The target was the bacterial Lj965 prophage protein.

Target sequence: MADFITQQDADFFFGMEKFPEDEKEYQFPNSGEQLILSFTSTDKHEKFLFDIYRGSIKITKVVYQNRVRKAYVLRRLDCDGAPHPNPEVETVPLPLLEPYNGKEILSPHIHLYVEGFGAKWAVPAELLLPLNGKDIYEIMEDFFRYCNVKKLPRITKTLLI

Starting minibinder sequence: MSSSSSSSSEVDEAEDEAIDALQRLMAEIDESDEERNRRLVEAVKEEMKRVIASLDEDDDAALKRLLRTFLENEDMPIEDEFLEVLQ

Co-folded model of the target and the binder:
Amino acid sequence: MADFITQQDADFFFGMEKFPEDEKEYQFPNSGEQLILSFTSTDKHEKFLFDIYRGSIKITKVVYQNRVRKAYVLRRLDCDGAPHPNPEVETVPLPLLEPYNGKEILSPHIHLYVEGFGAKWAVPAELLLPLNGKDIYEIMEDFFRYCNVKKLPRITKTLLI
Amino acid sequence: MSSSSSSSSEVDEAEDEAIDALQRLMAEIDESDEERNRRLVEAVKEEMKRVIASLDEDDDAALKRLLRTFLENEDMPIEDEFLEVLQ
């Protein structure tokens, strides 16, 4: 079945300091596009990917996410996505998730890696990363810092919407 | 007996291409109606089949394992259809 990383490892990876692999200048993706950036840990032994992807219709449909080892989503922020149905279980795996067992979580919401569930659990974004009053570029920088990026990549505002 | 395997770079590119297509689909599903979603899903399934076919037989198993892991950890809205492609 799916290979899991342990919760301890996932939490450790999420907390690791992350640095962009290069000094290139990138442009924030246009509607319907995505941008994928490579990051490394301080000792360069661990690799991370940061994804920014946008829907084709709504300007506010932006997703920010951080992956480790290509396939494991540590965090995903859905700014204007559809409501997310959480798992419904008898034993909630993390105390943070207890109020959200079996609930539908409206956007903006953040998915978290949970051992045994991957990124299937989400909570309201305000709980972890307040977004009120911020534009998509401010949110991008806050998401990088939330994931412990120590040096922000050079990303300029898009010229198209 | 002939045998060749894809290079490490070719496997990495195939993995990135397949994951990029799945992420783009995720972004579009939230905005699209059911008819458009069905067309996008079928298009991504065909792209995944093409990417898998571009690798040597020995390397396609590694790609399929990564994609299965991604799908199951990413919470893809219609993951069962894509897991079928990865059999």

All structures and outcomes described here were predicted computationally, and none was tested by experiment.

The binder with Gln23→Ile/Asp75→Val was predicted to bind far more weakly than the starting sequence. Gln23, in the binder's first helix, had hydrogen-bonded to target Gln34, Gln65 and Arg67 and rested on Tyr53, while loop residue Asp75 lay against target Lys120. Neither hydrophobic replacement could form side-chain hydrogen bonds, but no reliable complex was obtained and the effects could not be separated.

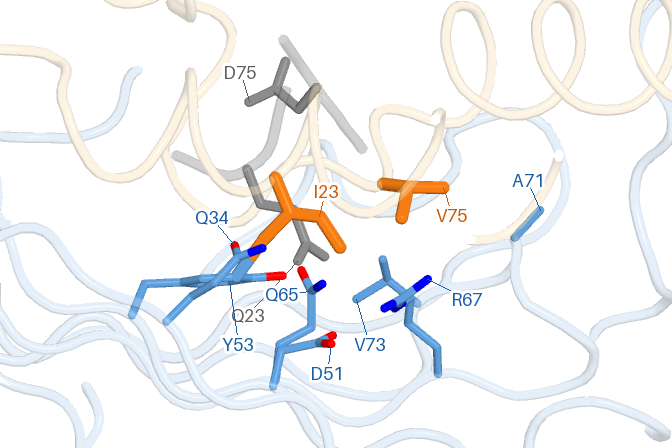
Gln23→Ile/Asp75→Val with target Gln34, Tyr53, Gln65 and Arg67, showing old side chains in gray, new ones in orange and target residues in blue. Only one of the repeated predictions is pictured each time, with dashes for its possible hydrogen bonds; some don't hold up in repeat predictions, and the text doesn't count them.

The next design, Glu31→Arg/Phe70→Leu, was a large predicted regression from the parent sequence. Glu31, in a binder loop, had hydrogen-bonded to the backbone of target Ser56, Ile57 and Lys58 and lain against Lys61. Phe70, in the binder's third helix, had touched target Ala71. A positive charge near those lysines may have been repelled, although no dependable binding mode emerged to show this.

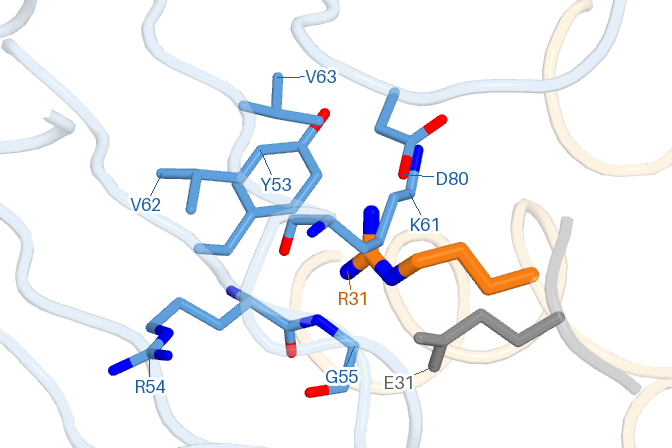
Glu31→Arg laid onto the parent's pose, with target Tyr53, Arg54, Gly55 and Lys61.

Glu15→Phe/Glu31→Lys was modelled as strongly unfavorable for binding. It removed the salt bridge between Glu15, in the binder's first helix, and target Lys70, and again reversed the charge at binder position 31. The binder could not be placed with confidence, and either loss of an acid may have contributed.

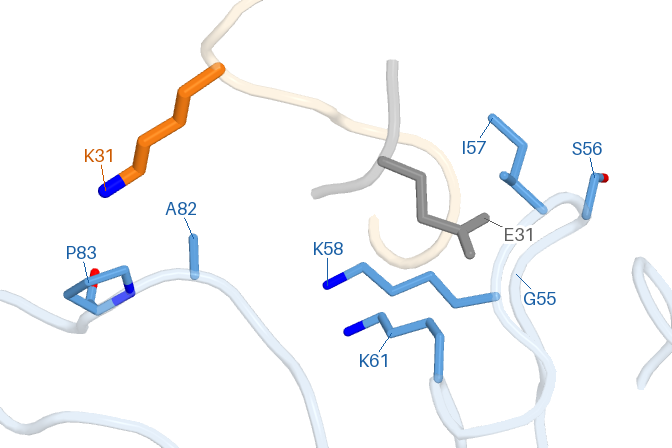
Glu31→Lys laid onto the parent's pose, with target Ser56, Ile57, Lys58 and Lys61.

With Glu74→Gln, predicted binding improved greatly. Glu74, in the loop after the binder's third helix, had formed a salt bridge and a backbone hydrogen bond with target Arg76. Glutamine still hydrogen-bonded to Arg76 and added a backbone hydrogen bond to target Lys120, while binder Glu28 gained packing on target Ser56. The neutral amide perhaps let the loop sit better between the two basic residues. This design became the parent sequence.

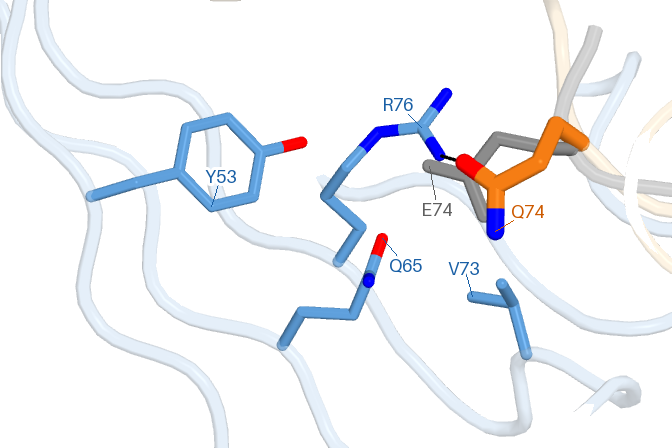
Glu74→Gln with target Tyr53, Gln65, Val73 and Arg76.

Glu72→Lys was predicted to disfavor complex formation strongly. Glu72, in the binder's third helix, had touched target Ala2 and made a backbone hydrogen bond to Lys120. The variant gave no credible complex, but a plausible cause was the new positive charge close to Lys120 and the target's amino terminus.

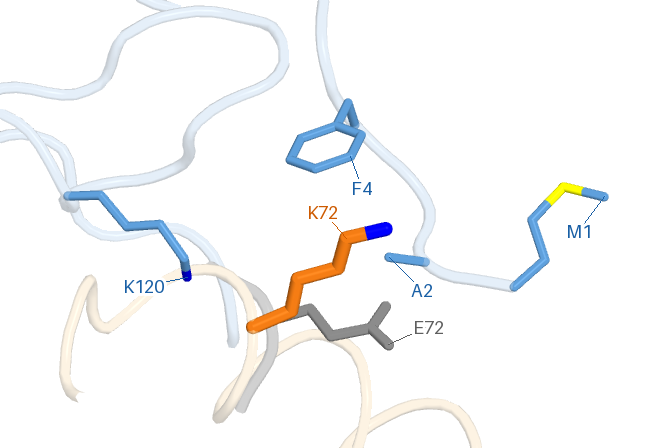
Glu72→Lys laid onto the parent's pose, with target Met1, Ala2, Phe4 and Lys120.

The Asp30→Glu/Glu31→Leu variant had much weaker computed binding than the parent sequence. Binder Asp30 had paired with target Lys61 and hydrogen-bonded to the Ala82 backbone, whereas the longer glutamate only grazed Ile57 and Lys61. Binder Leu31 lost the hydrogen bonds to the target's Ser56–Lys58 backbone and merely brushed Ala82. The binder loop thus gave up its polar attachments, which may explain the decline.

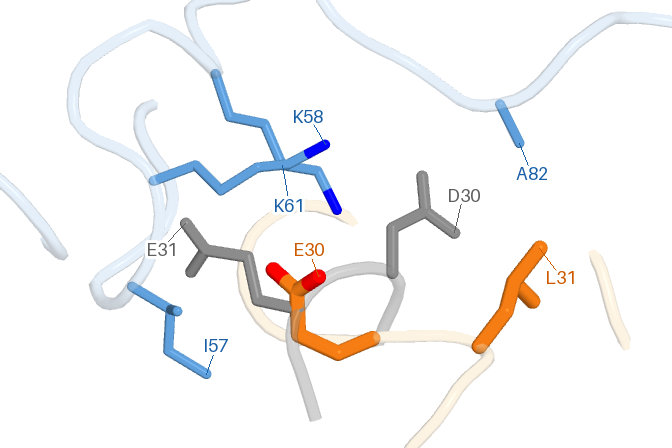
Asp30→Glu/Glu31→Leu, with the old binder laid onto the new pose, beside target Ile57, Lys58, Lys61 and Ala82.

The binder with Glu28→Gln/Phe70→Leu was also expected to bind far more weakly. Glu28, in the binder's first helix, had hydrogen-bonded to both the side chain and backbone of target Ser56, but glutamine made no lasting contact. Binder Leu70 still touched target Ala71, and Gln23 lost its bond to target Gln34. The contacts pointed toward the missing carboxylate, a stronger hydrogen-bond acceptor than an amide, though neither mutation was examined alone.

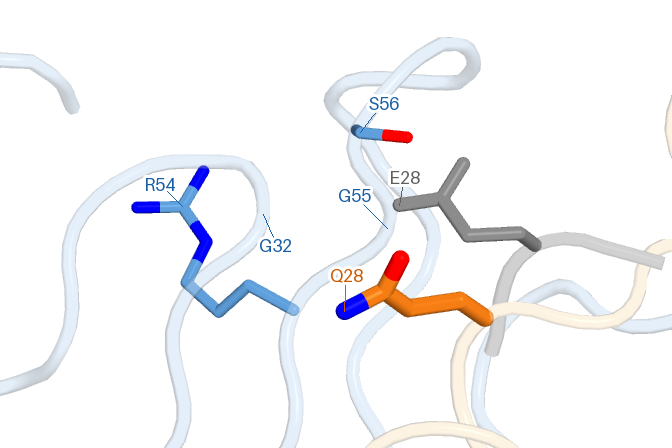
Glu28→Gln with target Gly32, Arg54, Gly55 and Ser56.

Gln23→Thr/Glu31→Trp marked a large predicted step back from the parent sequence. Binder Thr23 remained on target Tyr53 but, being shorter, no longer bonded to Gln34 or Gln65. Binder Trp31 lay on target Ala82 instead of engaging the Ser56–Lys58 backbone. New packing elsewhere, including binder Ile19 on target Lys70, apparently did not compensate.

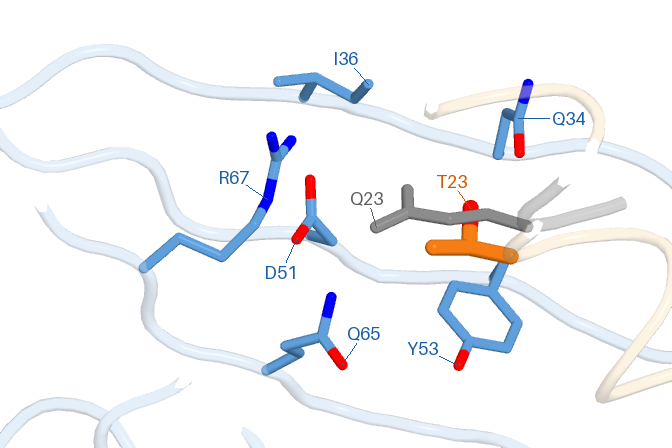
Gln23→Thr with target Gln34, Tyr53, Gln65 and Arg67.

Arg24→Asn/Thr69→Lys was highly unfavorable for predicted binding. Binder Arg24 had hydrogen-bonded to the backbone of target Gly32, and Thr69, in the third helix, had nestled against target Asp3, Ala71 and Tyr72. The binder shifted, leaving Asn24 on target Lys120 and Lys69 just reaching target Gln34. A long, charged side chain may not have fitted the threonine's site, although the shortening at position 24 could also have mattered.

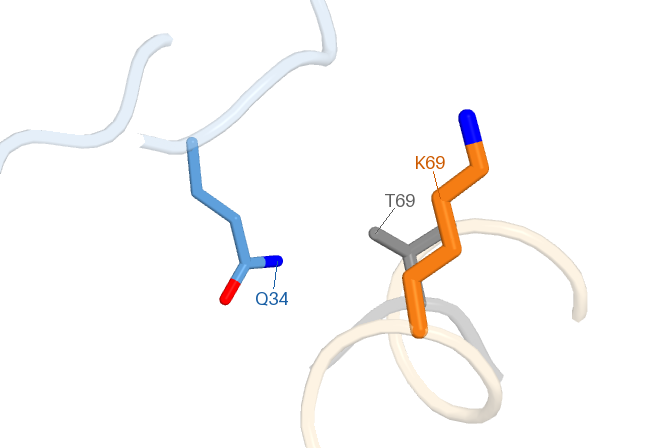
Thr69→Lys, with the old binder laid onto the new pose, beside target Gln34.

With Thr69→Trp/Glu72→Leu, computed binding worsened sharply. Both mutations lay in the binder's third helix, and no trustworthy arrangement of the complex was found. Tryptophan may have been too bulky for the space beside target Ala71 and Tyr72, while the effect of leucine near target Ala2 and Lys120 could not be judged from this design.

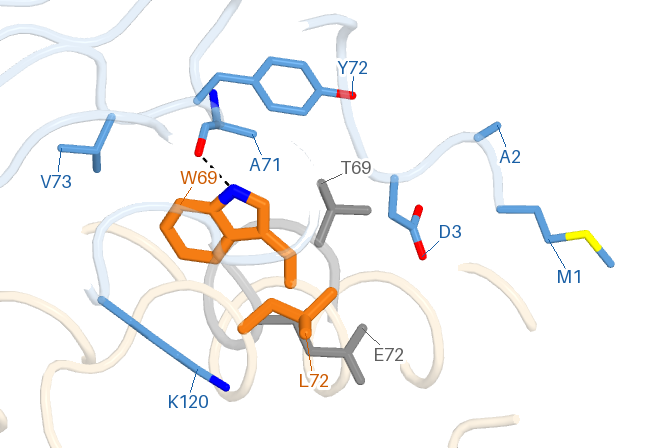
Thr69→Trp/Glu72→Leu with target Ala2, Asp3, Ala71, Tyr72 and Lys120.

Asp20→Arg/Arg24→Gln was predicted to favor complex formation. In the binder's first helix, Arg20 kept the aspartate's packing and backbone hydrogen bond with target Gln34, and its longer chain also reached Ile36. Binder Gln24 retained the bond to the target's Gly32 backbone and added another to that of Arg54, consistent with an amide's ability to both donate and accept. Binder Asp12 lost a backbone bond to target Lys70. Both mutations were carried forward, their separate contributions unknown.

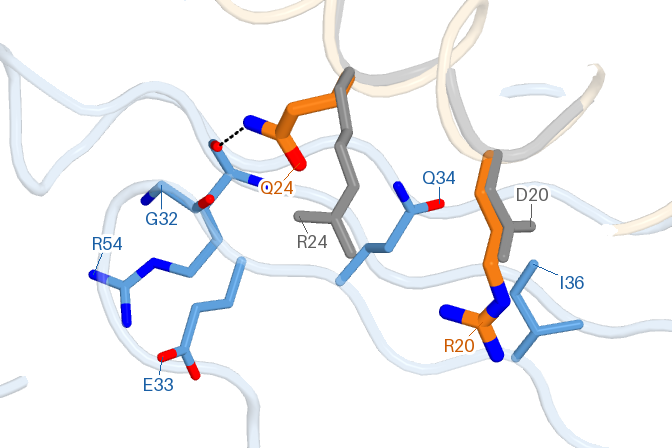
Asp20→Arg/Arg24→Gln with target Gly32, Gln34, Ile36 and Arg54.

The Asp12→Ser/Glu72→Leu variant showed stronger predicted binding than the parent sequence. Binder Ser12 gave up the salt bridge to target Lys70 and scarcely touched it. Binder Leu72 kept the backbone bond to target Lys120 and packed on Asp3, which a glutamate might have repelled. Binder Gln24, Ala27 and Leu66 also gained contacts with target Gln34, Lys61 and Met1, respectively. Leucine was therefore tolerated here, suggesting that tryptophan had caused the loss with Thr69→Trp/Glu72→Leu. This design became the parent sequence.

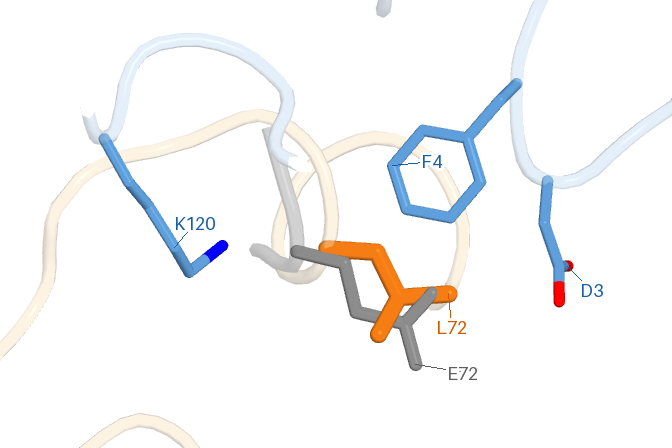
Glu72→Leu with target Asp3, Phe4 and Lys120.

The binder with Ala27→Val/Asp75→Ser was predicted to bind much more weakly than the parent sequence. Binder Val27, in the first helix, stayed on target Tyr53 but traded a backbone hydrogen bond to Lys61 for packing. Binder Asp75 had by then acquired a salt bridge to target Arg76 and a hydrogen bond to His84. Serine lost both and simply rested on target His111 and Ala119.

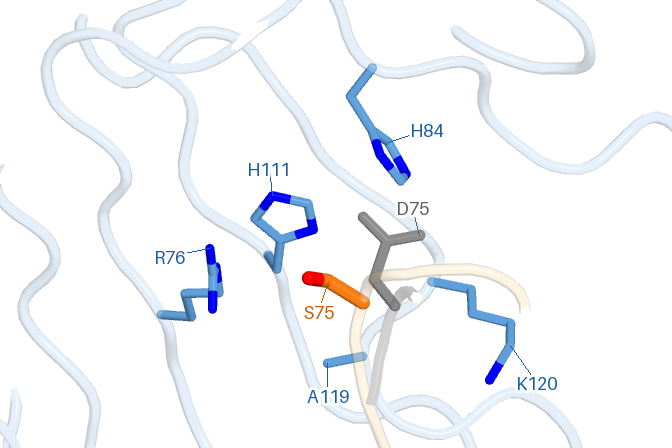
Asp75→Ser from the Ala27→Val/Asp75→Ser design, with target Arg76, His84, His111 and Ala119.

Asp75→Ser alone was likewise a large predicted regression, so the valine was not needed for such a loss. The bonds to target Arg76 and His84 again disappeared, presumably because serine lacked the charge and reach of aspartate. In the binder's first helix, Gln23 left target Tyr53 and Gln24 lost its bonds to target Gln34 and Arg54. A regained salt bridge between binder Asp16 and target Lys70 did not offset these changes.

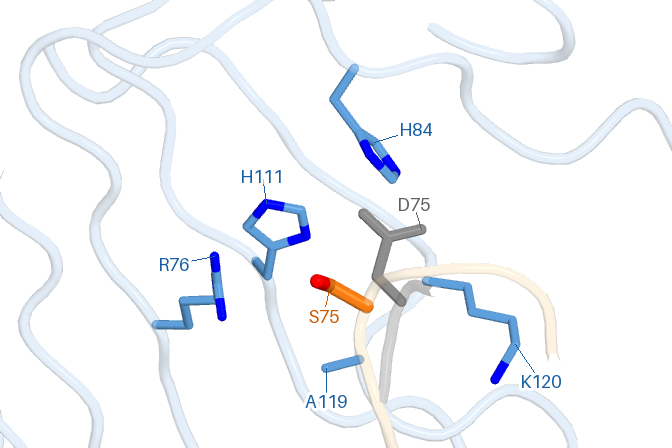
Asp75→Ser with target Arg76, His84, His111, Ala119 and Lys120.

Gln23→Gly/Asp75→Ser was unfavorable for modelled binding, though less so than Asp75→Ser alone. Binder Gly23 lost the hydrogen bonds to target Gln34 and Gln65 and hardly met Tyr53. Binder Ser75 touched only target His111, and Gln74 lost its bond to target Arg76. The contacts did not explain the milder decline, which cautioned against treating Gln23 as indispensable.

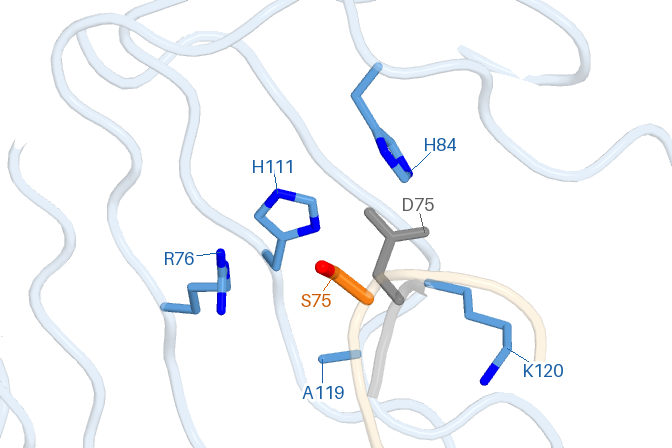
Asp75→Ser from the Gln23→Gly/Asp75→Ser design, with target Arg76, His84 and His111.

The best design overall combined Asp12→Ser/Asp20→Arg/Arg24→Gln/Glu72→Leu/Glu74→Gln. Its interface was modelled with confidence, and its predicted binding was far stronger than that of the starting sequence.

Final sequence: MSSSSSSSSEVSEAEDEAIRALQQLMAEIDESDEERNRRLVEAVKEEMKRVIASLDEDDDAALKRLLRTFLLNQDMPIEDEFLEVLQ

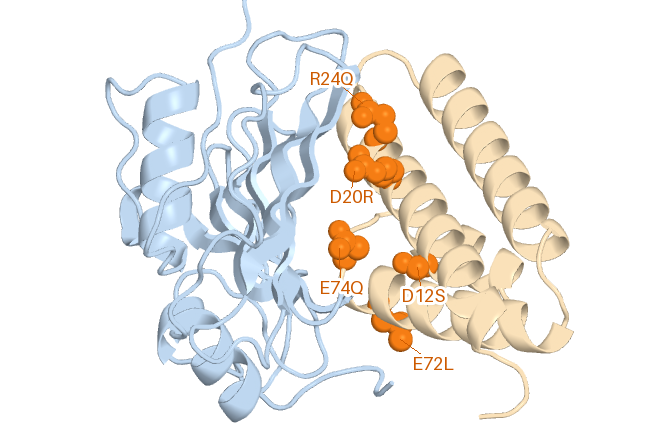
The whole final complex, with the target in pale blue, the binder in pale orange and side chains differing from the start as orange spheres.

The predictions favored a binder that met this target with two helices and an adjoining loop. In the loop, neutral glutamine at position 74 and aspartate at position 75, facing target Arg76 and His84, had the clearest support, since each position was also mutated alone. In the third helix, the preferred residues were a small Thr69 against target Ala71 and Tyr72 and an uncharged Leu72 beside target Asp3. Binder Phe70 packed on target Arg67 and Ala71, and Asn73 paired with the target's Ala119 backbone.

Along the first helix, the predictions favored a long side chain at position 20 to reach target Ile36, glutamines at 23 and 24 to bond with the region around target Gln34, and a carboxylate at 28 for target Ser56, all on evidence from combined mutations. A salt bridge from position 12 to target Lys70 appeared dispensable in a design that kept the one from Glu15. The predictions argued against lysine at position 72, large residues at 69 and loss of the acid at 75. Every design that replaced binder Glu31 with a basic or hydrophobic residue also fared poorly, although each carried a second mutation and Glu31 touched only target Ala82 in the final complex.